Mutations of an antibody Fv against an XRE-family transcriptional regulator

The surface covered by the antibody consisted of short helices and a connecting loop, where arginine, lysine and glutamine side chains lay beside small nonpolar patches. It belonged to a transcriptional regulator with an XRE-family helix-turn-helix domain from Deinobacterium chartae. None of the binders was made or assayed, and all structures and outcomes were computed.

Target sequence: MTSNLPVFGARVREWRAAHKWSLRQLAQKVQSSPAHLCMIENDQVRPSLDLLSRLAAAFGLSLEALLVFLSEDARIRESLDACARTFGDRYARLRDPSWQALLLHTRRLTAVEPSEQGWLRLHQTFEKVLSQPALASD

Starting Fv: VH: QVQLQQPGAELVKPGASVKLSCKASGYTSKDGSMNWVKQRPGQGLEWIGNVFIEIKLANYNEKFKNKATLTVDTSSSTAYMQLSSLTSDDSAFYYCVRDDDDDFQYWGQGTLVTVSA VL: EIVMTQAAPSVPVTPGESVSISCRSSKSLVDSEGDIYLNWFLQRPGQSPQLLIYRADNRASGVPDRFSGSGSETAFTLRTSRVEAEDVGVYYCMQEFYPPHTFGSGTKLELK

In silico complex, binder last:
Amino acid sequence: MTSNLPVFGARVREWRAAHKWSLRQLAQKVQSSPAHLCMIENDQVRPSLDLLSRLAAAFGLSLEALLVFLSEDARIRESLDACARTFGDRYARLRDPSWQALLLHTRRLTAVEPSEQGWLRLHQTFEKVLSQPALASD
Amino acid sequence: QVQLQQPGAELVKPGASVKLSCKASGYTSKDGSMNWVKQRPGQGLEWIGNVFIEIKLANYNEKFKNKATLTVDTSSSTAYMQLSSLTSDDSAFYYCVRDDDDDFQYWGQGTLVTVSA
Amino acid sequence: EIVMTQAAPSVPVTPGESVSISCRSSKSLVDSEGDIYLNWFLQRPGQSPQLLIYRADNRASGVPDRFSGSGSETAFTLRTSRVEAEDVGVYYCMQEFYPPHTFGSGTKLELK
Repeated sequence: MTSNLPVFGARVREWRAAHKWSLRQLAQKVQSSPAHLCMIENDQVRPSLDLLSRLAAAFGLSLEALLVFLSEDARIRESLDACARTFGDRYARLRDPSWQALLLHTRRLTAVEPSEQGWLRLHQTFEKVLSQPALASD
Repeated sequence: QVQLQQPGAELVKPGASVKLSCKASGYTSKDGSMNWVKQRPGQGLEWIGNVFIEIKLANYNEKFKNKATLTVDTSSSTAYMQLSSLTSDDSAFYYCVRDDDDDFQYWGQGTLVTVSA
Repeated sequence: EIVMTQAAPSVPVTPGESVSISCRSSKSLVDSEGDIYLNWFLQRPGQSPQLLIYRADNRASGVPDRFSGSGSETAFTLRTSRVEAEDVGVYYCMQEFYPPHTFGSGTKLELK
């Protein structure tokens, strides 16, 4: 079971790219390895509090700002998990990890709130779209 | 011009400790680490660990975590490695090497540690 | 720990020949941006190691252009054209992708 935050790694990559730093350069600045940072950017491992503090310092952010990003991602994930718990018996795809990943990645393209009802609306919209034969175009 | 200066040799008795120095001269970035490498005569190279210079935190190869202690004194631009509880297996050359934007470009000339009664 | 393998412990060579030295890693040394974390060193008799190639294919400052590096995720090659007497020594590959940093066992280049 993973507790990975699907947007935190992308934010680290974006901040690193804004400074025009390679993974090697960031690893030297935060006393880590290119491999470890690569895994963090791909949401494969969670950074320790010590590493989070060093990342914040390197990016000119407070540790509190980084923790807010982590907390917000956790809240978004928990709201989808809650939707799956409430509606998953009726809508089994809400429990499918690949389907959940689709919902997480696409919610920011809509006005959907990260709530049980917002997730349900997004799910139903995609089920309607994906079940329509007219989407098979040339 | 960056140079890393190490004493040439240390003769020590079994069971003792020795503290090896590595003095940097020239201009160096605060980013980066000082690394230590062991080479027994006629044998290959082993990474012992490093110390990140600005934050003074050390990382160790598991094989050496109970043998070596790595420190840095930024006021004197000198890195140190202390080797404890010396045995004949510790007789070797010990190199310091800087890892920064130039990767492992700058090596000291090595200190030969000889452990004998 | 990433194991670095240099299968050939020595390579005899005649001055003027071209030679290749191989190195393999037990895991990929490539990051998500395509950067490769493999270095090559030459240790001449009685000297400390000298960096020849960094990040698989970049020649270090002051290294003659007859040296070049190439390689893929787990297989790497150091080449030197027209071998000279000063090229005699032991060649080591090293990875710095995952701690602990690890070296190959070395390949000794010897004159015939």

Numbering runs sequentially along each chain. Binder residues are marked HC (heavy chain) or LC (light chain), and unmarked residues belong to the target. Each candidate was built from, and compared with, the best design so far, termed the working design.

(1) HC D100S left computed binding essentially unchanged. The aspartate in CDR-H3 had formed backbone hydrogen bonds to R24 and Q28, and serine kept them, suggesting that the carboxylate contributed little. The starting Fv remained the working design.

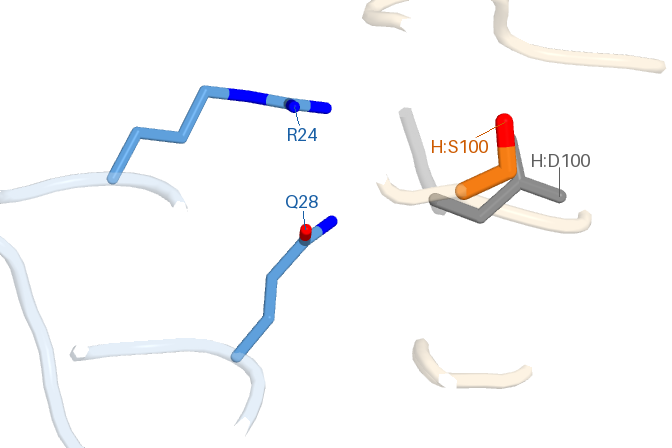
HC D100S beside target R24 and Q28, with the old side chain gray, the new one orange and target residues blue. Here and below, any dashes link polar atoms that lie close in one sampled model; the text goes by what most predictions agree on, which may be fewer bonds.

(2) HC F52Y, HC D99E and LC D31L were together expected to reduce affinity. Originally, HC F52 in CDR-H2 rested on Q31, HC D99 formed a salt bridge with R24, and LC D31 in CDR-L1 lay against L23. The candidate could not be placed reliably, so the added hydroxyl, longer acid and lost charge could not be judged separately. It was discarded.

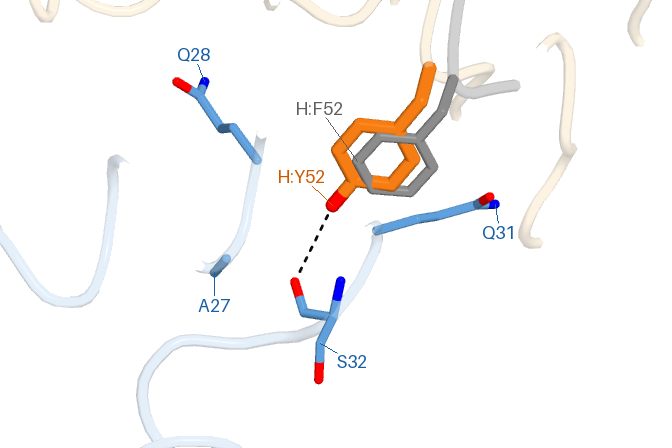
HC F52Y with target A27, Q28, Q31 and S32.

(3) LC Y37E was predicted to diminish binding and was not kept. This CDR-L1 tyrosine had packed against R24 and P34, whereas glutamate yielded no dependable binding mode. An acid might seem a natural partner for arginine, but it probably could not replace the broad surface that a ring offers to arginine and proline.

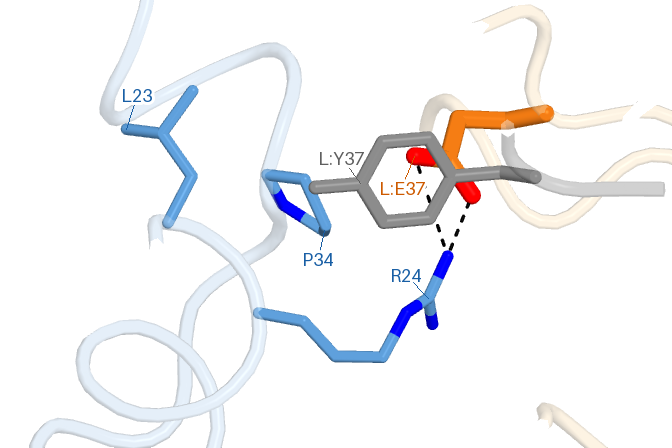
LC Y37E with target L23, R24 and P34.

(4) With HC D99V, LC Y37D and LC F97Y, computed binding went down. Valine removed an acid paired with R24, and aspartate removed the ring covering R24 and P34. Tyrosine added a hydroxyl to LC F97, which lay on P34 and A35 and shared a main-chain hydrogen bond with A35. The complex was uncertain and the candidate was dropped; the result was consistent with candidate 3, although no mutation was isolated.

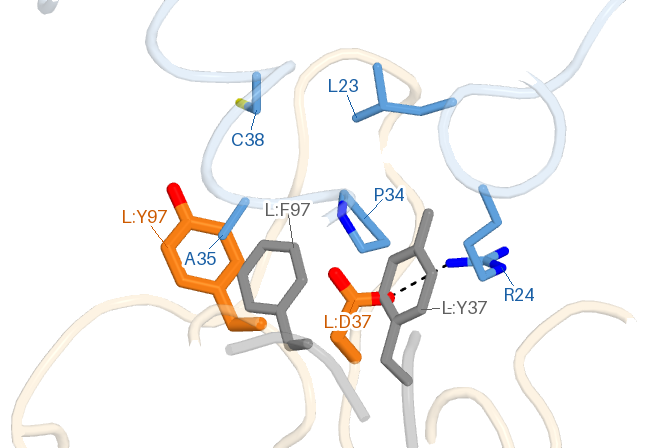
LC F97Y and LC Y37D with target L23, R24, P34, A35 and C38.

(5) The candidate carrying LC S32R, LC R55S and LC F97R was inferior by the score and was set aside. LC S32 had only grazed L23, C38 and N42, while LC R55 in CDR-L2 sat near the like-charged R24. Any relief of that repulsion may have been outweighed by placing arginines at the other positions, particularly over nonpolar P34 and A35. No reliable structure emerged to settle this.

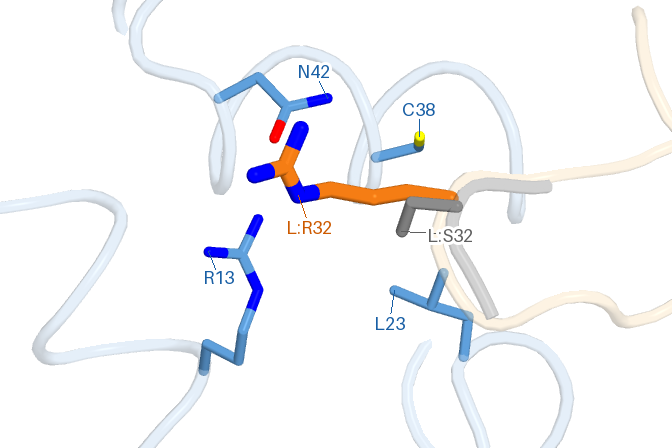
LC S32R, superimposed on the earlier design's pose, with target R13, L23, C38 and N42.

(6) HC F52W, HC L57K and LC Y98R were jointly predicted to boost binding, and this candidate became the working design. Tryptophan retained the packing on Q31 with a larger ring, lysine traded leucine's contact with Q31 for a marginal one with D50, and arginine lay on A35 as tyrosine had. Elsewhere, HC I55 reached R54, and HC D101 and HC D102 engaged R24. Salt bridges from HC D31 to K29 and HC D99 to R24 disappeared, as did the bond from HC D100 to R24. The gain could not be assigned to one mutation.

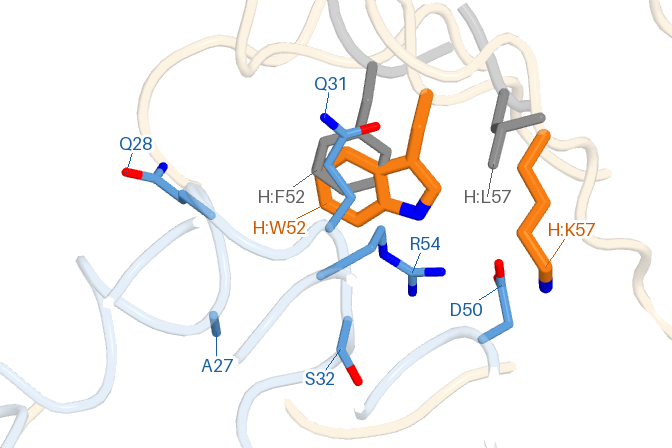
HC F52W and HC L57K with target A27, Q28, Q31, S32, D50 and R54.

(7) For HC D100Y with LC R55K, computed binding fell sharply, and both were rejected. HC D100 had held a backbone hydrogen bond to Q28, and LC R55 had packed against R24 despite their shared charge. The new arrangement was unresolved. Since serine had been tolerated at HC 100, tyrosine may have been too bulky, or lysine may have kept the repulsion while losing arginine's flat packing surface.

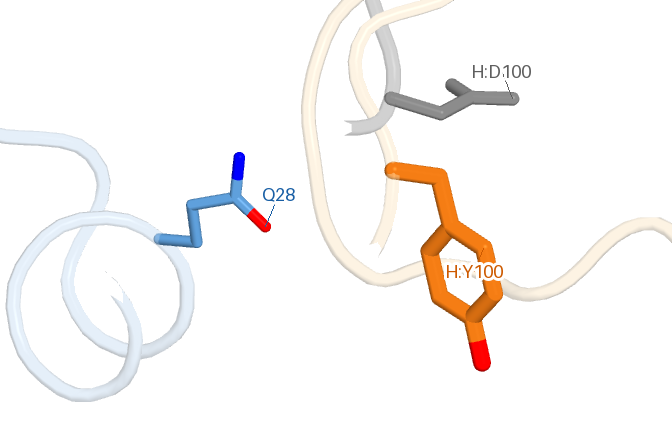
HC D100Y with target Q28.

(8) LC E96D was expected to enhance affinity and was carried forward. In the working design this CDR-L3 glutamate only brushed P34, as did the shorter aspartate, so direct contacts did not explain the gain. HC W52 now also covered Q28, and HC D99 regained its salt bridge to R24 as HC D101 and HC D102 lost theirs, although HC K57 approached the like-charged R54. The shorter acid may have let the loops settle differently.

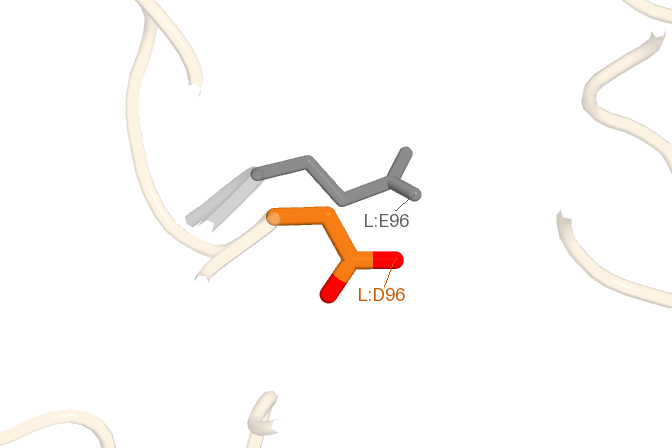
LC E96D, with no target residue near enough to be drawn.

(9) LC R55E, LC F97R and LC R98E together proved far inferior by the score. Glutamate at LC 55 offered R24 an opposite charge, but the other mutations replaced the ring on P34 and A35 and reversed the charge of the residue packed on A35. No credible complex was obtained. As in candidate 5, losing LC F97 was a plausible but unisolated cause, and the working design stood.

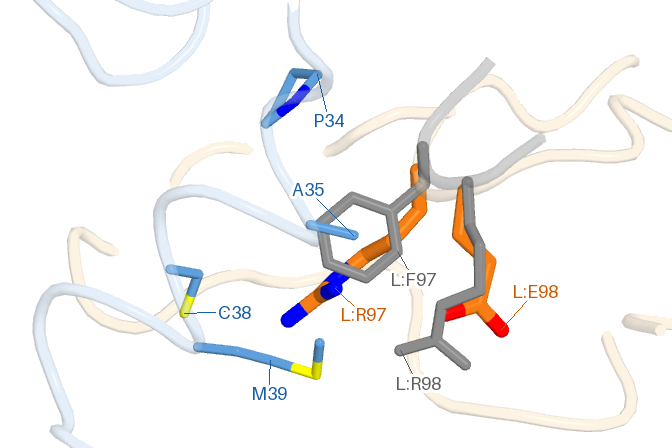
LC F97R and LC R98E with target P34, A35, C38 and M39.

(10) HC W52F and LC S32R were predicted to diminish binding greatly and were not adopted. The first shrank the ring spanning Q28 and Q31; the second put a long cation where serine had skimmed L23 and C38. With the pose uncertain, either lost packing or crowding could have been responsible.

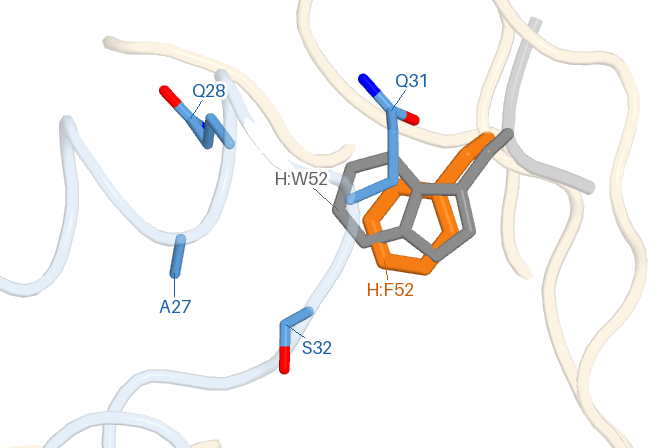
HC W52F with target A27, Q28, Q31 and S32.

(11) A large reduction in affinity was expected for HC D103E, LC D31E and LC S32G. These lengthened the acid paired with R24 and the acid resting on L23, and removed a side chain near L23 and C38. Charge was conserved, which pointed to side-chain reach or loop flexibility, but no trustworthy structure supported either explanation. The working design was retained.

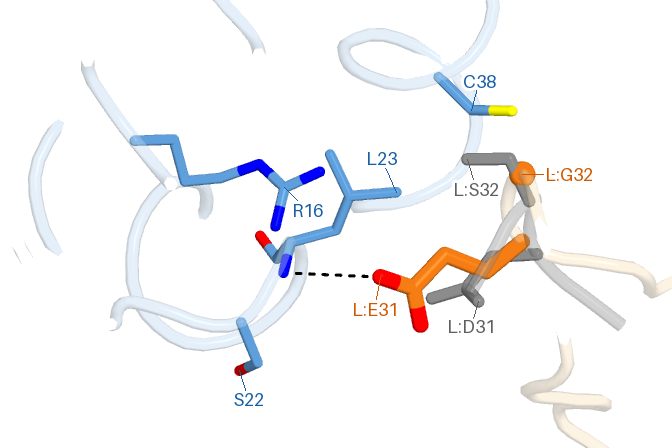
LC D31E and LC S32G with target R16, S22, L23 and C38.

(12) Computed binding dropped steeply with HC I55Q, LC F97S and LC P99S, and the candidate was abandoned. Isoleucine had packed on Q31, phenylalanine on P34 and A35, and proline on S33. All became polar residues and no binding mode could be assigned with confidence, suggesting that this nonpolar packing mattered collectively.

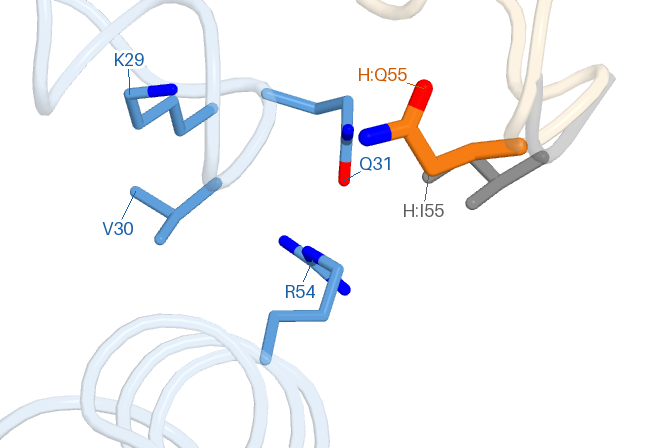
HC I55Q, overlaid on the earlier design's pose, with target K29, V30, Q31 and R54.

(13) HC D101P was inferior by the score and was left behind. The aspartate had scarcely contacted R24, whereas proline packed on Q28, and LC R55 no longer lay close to R24. These apparently favorable changes did not explain the outcome. Proline may have constrained CDR-H3, or the lost negative charge may have mattered near this basic surface.

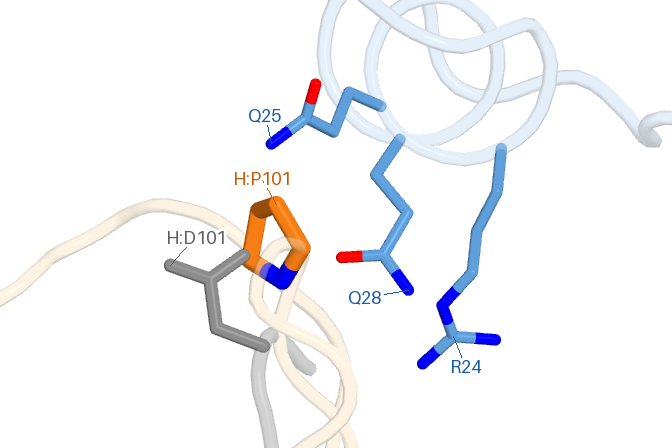
HC D101P with target R24, Q25 and Q28.

(14) HC D100G, LC D35E and LC P99E were expected to reduce affinity substantially, so none was kept. Glycine preserved the backbone hydrogen bond to R24. Neither glutamate found a stable partner, however, so the faint contact of LC D35 with S22 and the packing of LC P99 on S33 were lost. That loss, or greater flexibility in CDR-H3, could have accounted for the decline.

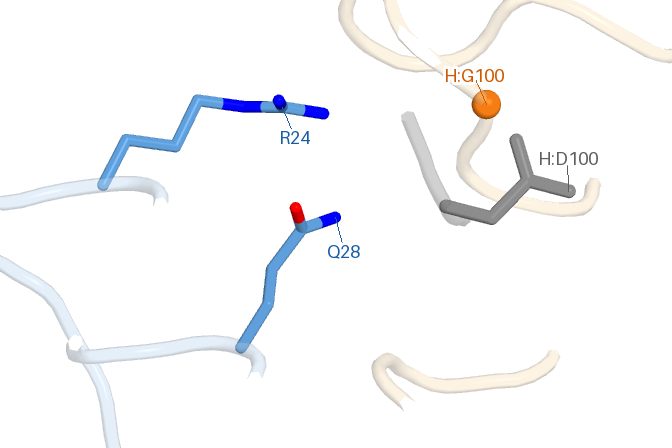
HC D100G with target R24 and Q28.

(15) With HC D103G and LC E33D, computed binding went up, and both entered the working design. Glycine gave up a salt bridge and made only slight contact with R24, while the shorter acid in CDR-L1 kept its salt bridge to R16. HC D99 also lost its pairing with R24, but HC D101 gained hydrogen bonds to R24 (through the backbone) and Q25. HC W52 extended onto S32, and HC K57 no longer sat near R54. Glycine may have allowed CDR-H3 to refit, although the mutations were not separated.

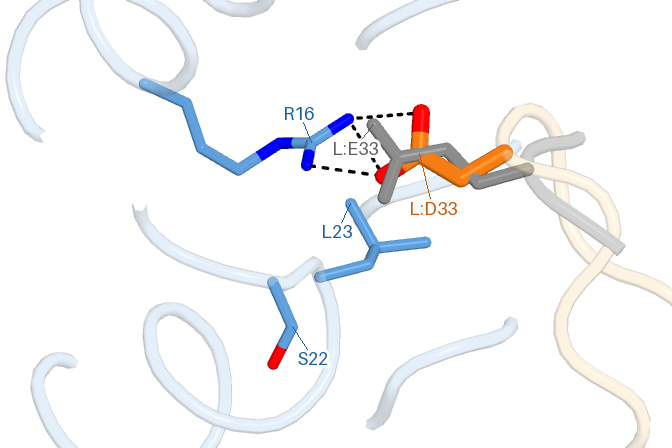
LC E33D with target R16, S22 and L23.

Candidate 15 was the best design overall, carrying HC F52W, HC L57K, HC D103G, LC E33D, LC E96D and LC Y98R. Its predicted binding was far better than that of the starting Fv, with moderate confidence in the modelled interface.

Final Fv: VH: QVQLQQPGAELVKPGASVKLSCKASGYTSKDGSMNWVKQRPGQGLEWIGNVWIEIKKANYNEKFKNKATLTVDTSSSTAYMQLSSLTSDDSAFYYCVRDDDDGFQYWGQGTLVTVSA VL: EIVMTQAAPSVPVTPGESVSISCRSSKSLVDSDGDIYLNWFLQRPGQSPQLLIYRADNRASGVPDRFSGSGSETAFTLRTSRVEAEDVGVYYCMQDFRPPHTFGSGTKLELK

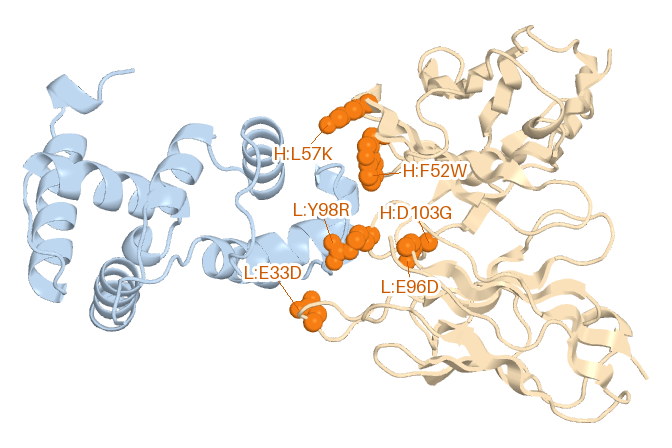
The final complex, with the target pale blue, the binder pale orange and side chains differing from the start shown as orange spheres.

The predictions favored nonpolar packing along the target's loop and the adjoining helix residues: tryptophan at HC 52 over Q28, Q31 and S32, isoleucine at HC 55 against Q31 and R54, phenylalanine at LC 97 on P34 and A35, and proline at LC 99 on S33. The clearest single-mutation evidence supported tyrosine at LC 37, against R24 and P34, and aspartate rather than glutamate at LC 96, which paired with R24 in the final model.

Around this packing, the favored design placed short acids at HC 31 for K29 and LC 33 for R16, with HC 99 to 101 hydrogen bonding to R24, Q25 and Q28. Additional salt bridges to R24 appeared dispensable. The predictions argued against an acid at LC 37 and proline at HC 101 and, less directly, against arginine at LC 32 or charged and small polar replacements for LC F97 and LC P99.